Designing a minibinder for a bacterial CBS domain protein

The target is a bacterial CBS domain-containing protein, or possibly one domain of it. Its binding site combines helices and loops, with aromatic and aliphatic side chains lying among lysines and arginines.

Target sequence: MKIKEVMITDLTSVSDDTPIKEAVKIMSRQRIVGLPVVDNEQNVIGIITKSDAAKAFLPEYYKELQNSSFIPDFDQFSKQAKKIAHLPVRDFMTAKVYSLEEDTSRTEAANLLFRKHLRIVPVVRSGKLVGILTPSSLFKNAMEEN

The starting binder has 93 residues and four helices: MLERILEYFEKIAEKNEGGSEEFKRLLKRFVRLFKKFLDADDDDVEELEKELKEFKKDLIKFLKKYSSSKNSKAMKIVKFMANMVEVAKILLN

Every structure and outcome here is computed, and none comes from a measurement. All replacements are in the binder, and each mutant is compared with the baseline, the best design so far.

1. Problem: In helix 4, I90 rests against target A81 and K82. What follows from I to P at position 90? Solution: The mutant is expected to reduce affinity and is dropped. It has no reliable placement on the target. Proline lacks a backbone amide hydrogen, so it probably distorts the end of the helix.

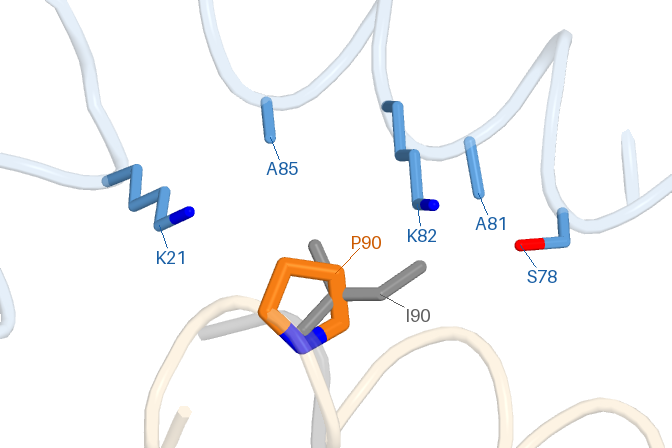
I to P at position 90, laid onto the earlier pose near target A81 and K82, with the old side chain gray, the new one orange and target residues blue. The close-ups each come from a single predicted structure, whose polar contacts are dashed; a bond that most other predictions lack is treated as absent in the text.

2. Problem: M1, at the binder's N terminus, grazes target K55 and L58. Does M to E at position 1 matter? Solution: Predicted binding is about the same, so M1 stays. The glutamate forms a salt bridge with target K55, but water may compete too well for such a pair to add much.

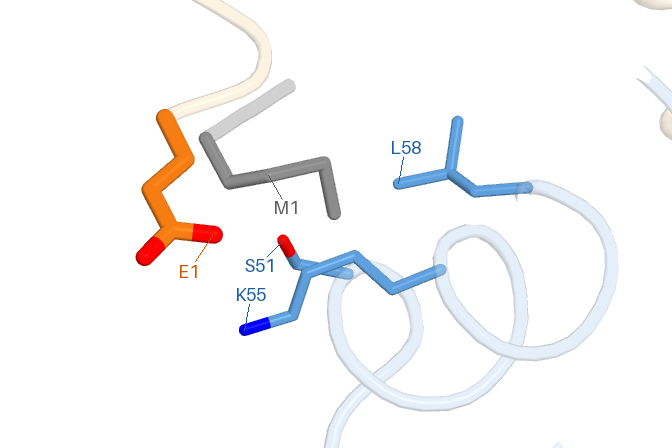
M to E at position 1, with target S51, K55 and L58.

3. Problem: In helix 4, E86 touches target F77 and hydrogen bonds to target S78, while V87 meets target F57 and F77. What comes of E to L at position 86 with V to L at position 87? Solution: A predicted loss, and neither is kept. The binding arrangement becomes uncertain. Leucine cannot make the glutamate's hydrogen bond and may be too large at 87, though either replacement could be responsible.

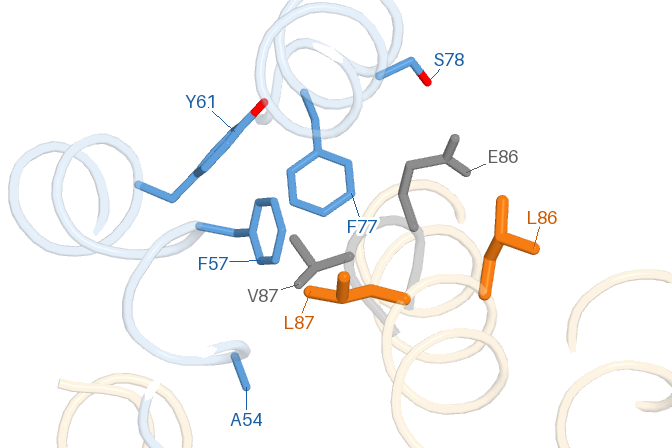
E to L at position 86 and V to L at position 87, with target F57, F77 and S78.

4. Problem: Loop residue A40 hydrogen bonds through its backbone to target K50, and E86 engages target F77 and S78. How does A to I at position 40 fare with E to R at position 86? Solution: The pair is predicted to diminish binding and is discarded. No dependable complex emerges. A branched hydrophobe may fit the loop poorly, or arginine may be repelled by the lysine-rich site.

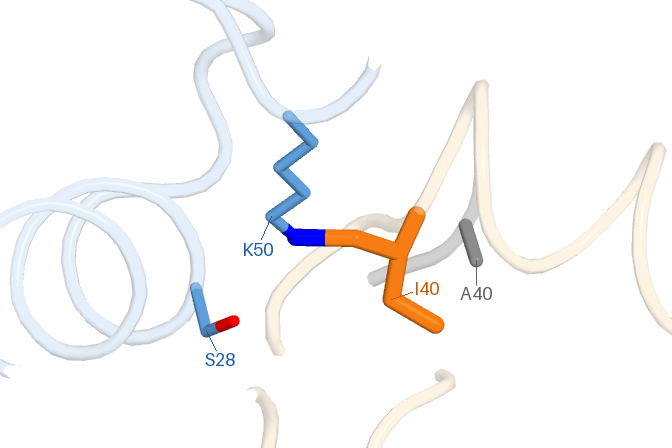
A to I at position 40, with target S28 and K50.

5. Problem: M1 brushes target K55 and L58, and K56 in helix 3 lies against target F74. What about M to L at position 1 with K to F at position 56? Solution: Affinity is expected to fall, so the baseline stands. Pairing aromatic rings can be favorable, but this mutant cannot be placed with confidence, and no contacts explain the result.

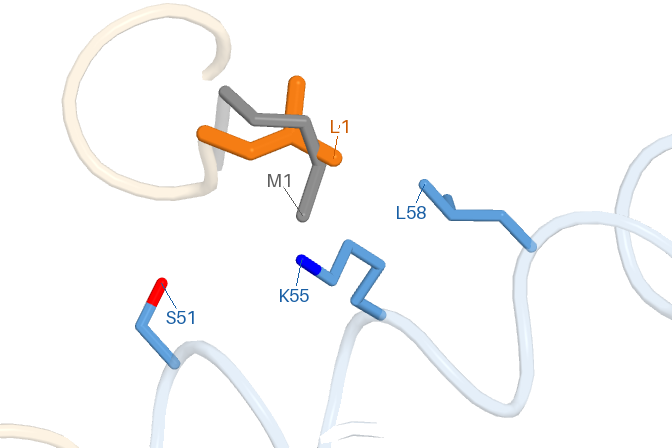
M to L at position 1, laid onto the earlier pose beside target S51, K55 and L58.

6. Problem: L38 in helix 2 contacts target K50, and A82 in helix 4 contacts target F74. What happens with L to Y at position 38 and A to E at position 82? Solution: The result is a predicted loss, and both are set aside. The modelled fit is unreliable. Glutamate may force a charge against the target's ring, or tyrosine may crowd helix 2.

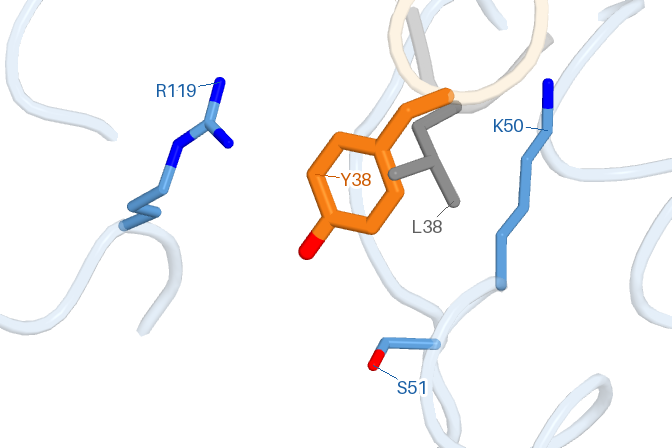
L to Y at position 38, laid onto the earlier pose near target K50, S51 and R119.

7. Problem: E3 in helix 1 only just reaches target S51, while I90 meets target A81 and K82. What do E to K at position 3 and I to L at position 90 do? Solution: They are expected to reduce affinity and are not retained. The binder's position becomes doubtful. Added positive charge near target lysines is one plausible cause, and leucine's different shape is another.

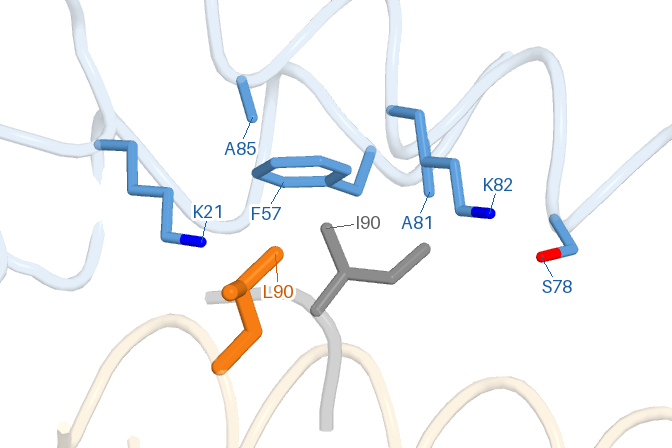
I to L at position 90, with target K21, F57, A81 and K82.

8. Problem: In helix 4, K79 hydrogen bonds to the backbone of target N67 and S69 and lies along target I71 and P72. V87 faces target F57 and F77. How does K to M at position 79 fare with V to Q at position 87? Solution: Binding is predicted to diminish, leaving the baseline in place. No trustworthy arrangement is found. A long polar glutamine may suit the aromatic patch poorly, although losing the lysine's hydrogen bonds could also matter.

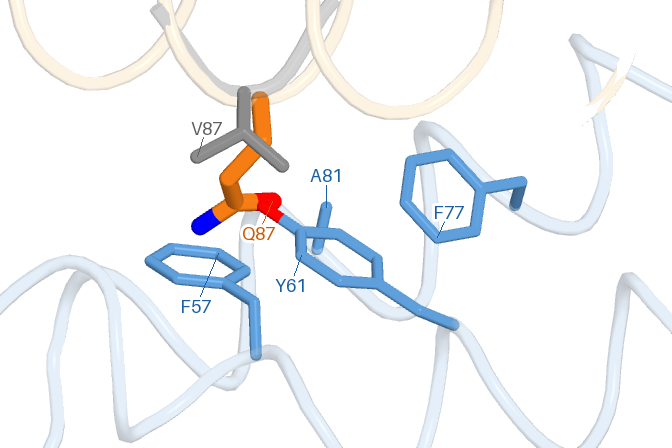
V to Q at position 87, laid onto the earlier pose among target F57, Y61, F77 and A81.

9. Problem: F37 in helix 2 hydrogen bonds through its backbone to target K50. What is the effect of F to V at position 37? Solution: A predicted loss, so F37 stays. The complex is no longer well defined. Valine offers the same backbone, which suggests that the ring's bulk supports the binder's fold or that valine's branching weakens the helix.

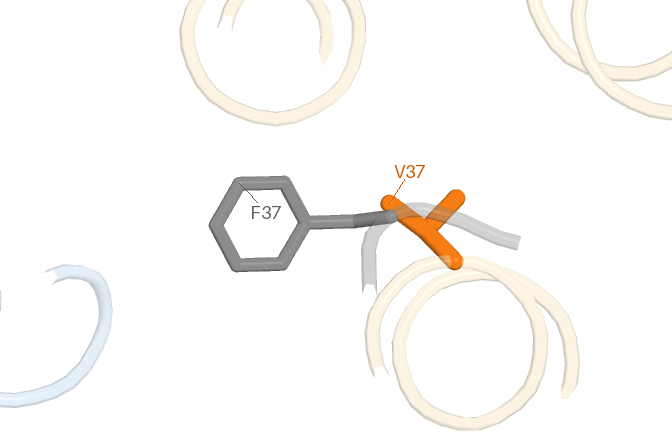
F to V at position 37, with no target residue near enough to draw.

10. Problem: E3 skims target S51, and loop residue D43 forms a salt bridge with target R31. What results from E to D at position 3 and D to E at position 43? Solution: Expected affinity is essentially unchanged, and neither is adopted. D3 has no steady partner, E43 keeps the bridge, and binder M75 now touches target F70. Preserving both charges probably explains the similar outcome.

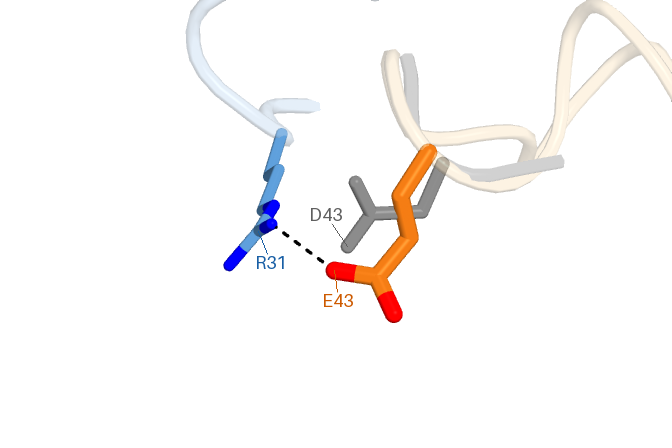
D to E at position 43, with target R31.

11. Problem: Loop residue G19 has no lasting target contact, while F80 in helix 4 meets target Y61 and L65. What about G to Y at position 19 with F to I at position 80? Solution: Predicted binding holds roughly level, and the baseline remains. Y19 also lacks a steady contact. I80 keeps the ring's partners and adds target I71, suggesting that an aliphatic group suffices. Binder D39 gains a salt bridge to target R119, and binder M84 a backbone hydrogen bond to target Y61, without evident benefit.

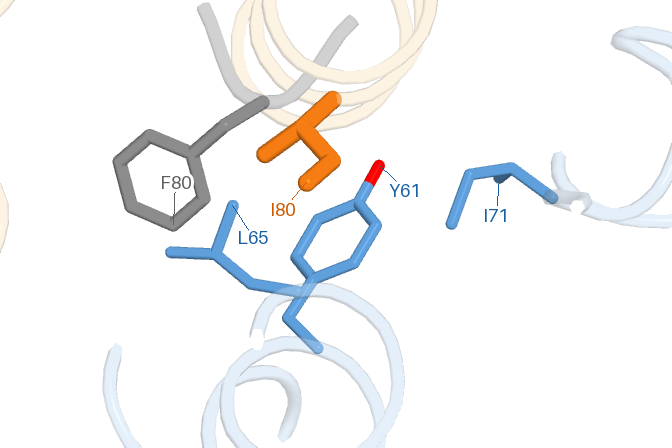
F to I at position 80, with target Y61, L65 and I71.

12. Problem: A40 reaches target K50 through a backbone hydrogen bond. What does A to N at position 40 do? Solution: It is expected to enhance affinity, and this mutant becomes the baseline. N40 hydrogen bonds to target K50 and the backbone of target I32, nestling against both, while binder F37 reaches target V24. These additions apparently outweigh the lost links from binder D41 to target R31 and from binder D42 to target S28. A small amide plausibly suits the available backbone of a target loop.

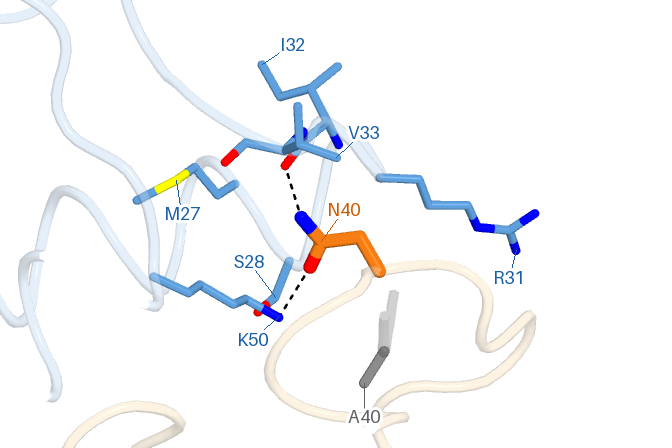
A to N at position 40, with target S28, R31, I32 and K50.

13. Problem: In this baseline, K79 touches target I71, and F80 touches target L58 and Y61. What follows from K to M at position 79 with F to I at position 80? Solution: The pair is predicted to boost binding and is carried forward. M79 meets target P72, and I80 meets target Y61, L65 and F70. Binder R4 and I5 gain target Y62 and Y61 respectively, binder L2 shifts from target L58 to K55, and binder L91 leaves target K21. Nonpolar side chains likely suit this hydrophobic stretch. Neither mutant 8 nor 11 improved with one of these replacements, so their pairing or the surrounding sequence may matter.

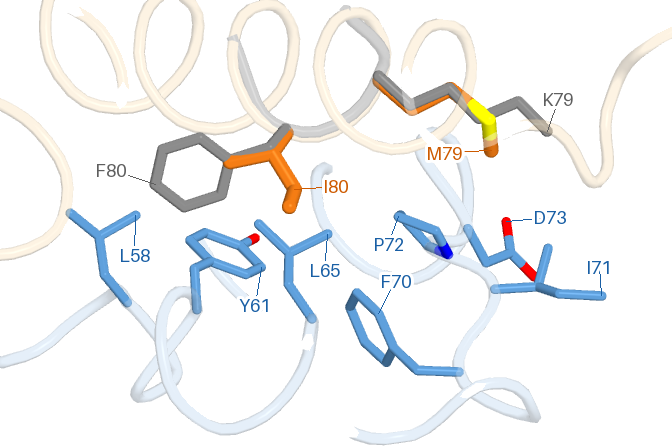
K to M at position 79 and F to I at position 80, with target Y61, L65, F70 and P72.

14. Problem: F23 in helix 2 makes no regular target contact, and the terminal N93 hydrogen bonds through its backbone to target K25. What comes of F to L at position 23 with N to S at position 93? Solution: A predicted gain, and both join the baseline. S93 hydrogen bonds to target K21, while L23 stays out of the interface. Serine may anchor the terminus better, or leucine may adjust the binder's own packing.

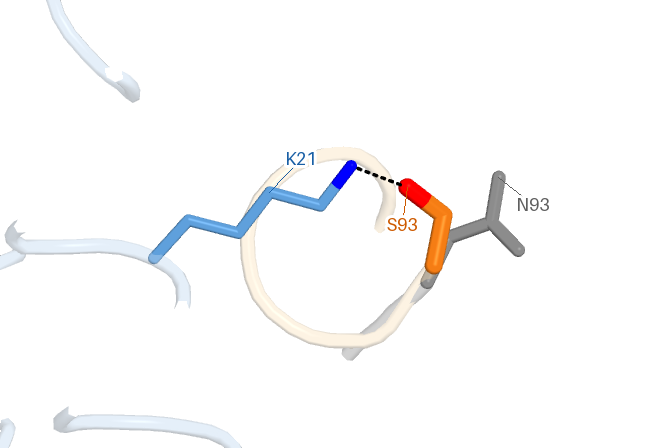
N to S at position 93, with target K21.

15. Problem: F55 in helix 3 has no consistent target partner, and V87 sits against target F57 and F77. How does F to L at position 55 fare with V to T at position 87? Solution: Together they are expected to enhance affinity, and both are kept. T87 meets target A54 and F57, while L55 still has no partner. Binder E86 regains target F77, though binder D43 loses its bridge to target R31 and binder I77 leaves target L65. Threonine preserves valine's compact shape, unlike leucine or glutamine, but the benefit could also come from repacking around L55.

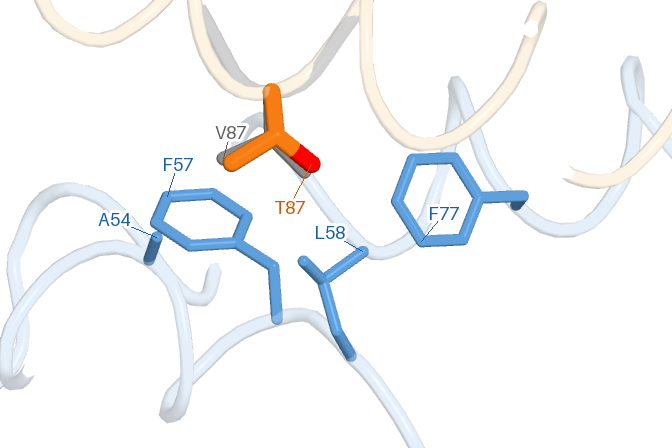
V to T at position 87, with target A54, F57, L58 and F77.

16. Problem: R4 in helix 1 leans on target Y62, and I60 in helix 3 now has no steady target contact. What do R to K at position 4 and I to L at position 60 bring? Solution: Little change in predicted binding, so neither is kept. K4 retains target Y62 and L60 reaches target F74. Helix 4 gains contact with target L65 and I71, but binder K76 loses target P72 and its hydrogen bonds to the backbone of target S68 and F70. The gains and losses may cancel.

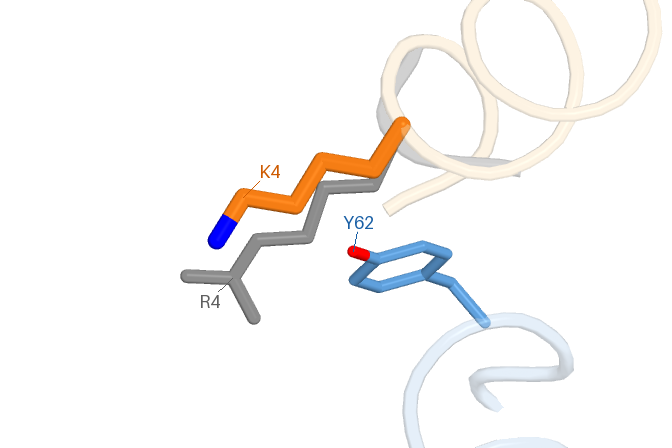
R to K at position 4, with target Y62.

The best design is mutant 15, which carries L23, N40, L55, M79, I80, T87 and S93. Its interface is confidently modelled, and it represents a large predicted gain over the start.

Final sequence: MLERILEYFEKIAEKNEGGSEELKRLLKRFVRLFKKFLDNDDDDVEELEKELKELKKDLIKFLKKYSSSKNSKAMKIVMIMANMVETAKILLS

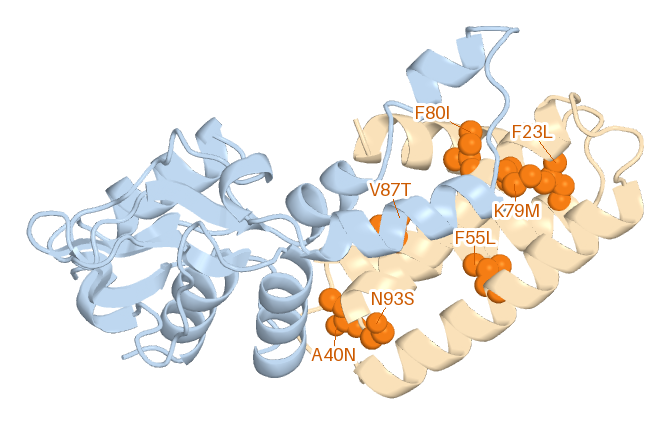
The final complex, with the target pale blue, the binder pale orange and side chains that differ from the start as orange spheres.

The predictions favor a binder whose helix 4 covers the target's hydrophobic surface. Binder M79 and I80 supply nonpolar contact along target Y61 to F74, small A82 sits against target F74, and compact T87 fits beside target A54 and F57. Aliphatic I90 and L91 extend that face toward target A81 and V24. Binder K76, N83 and S93 add hydrogen bonds to the target's loop backbone, Y61 and K21 respectively.

Around that helix, binder R4, I5 and Y8 cover target Y62, binder F37 and L38 meet target K50, and acidic D39 pairs with target R119. Asparagine at position 40 is the only replacement with a predicted gain on its own, although its direct contacts do not persist in the final model.

The predictions disfavor proline at 90 and valine at 37. More tentatively, because these came in pairs, they argue against longer side chains at 87, an acid at 82, bulkier residues such as tyrosine at 38 or phenylalanine at 56, isoleucine at 40, and leucine or arginine in place of E86.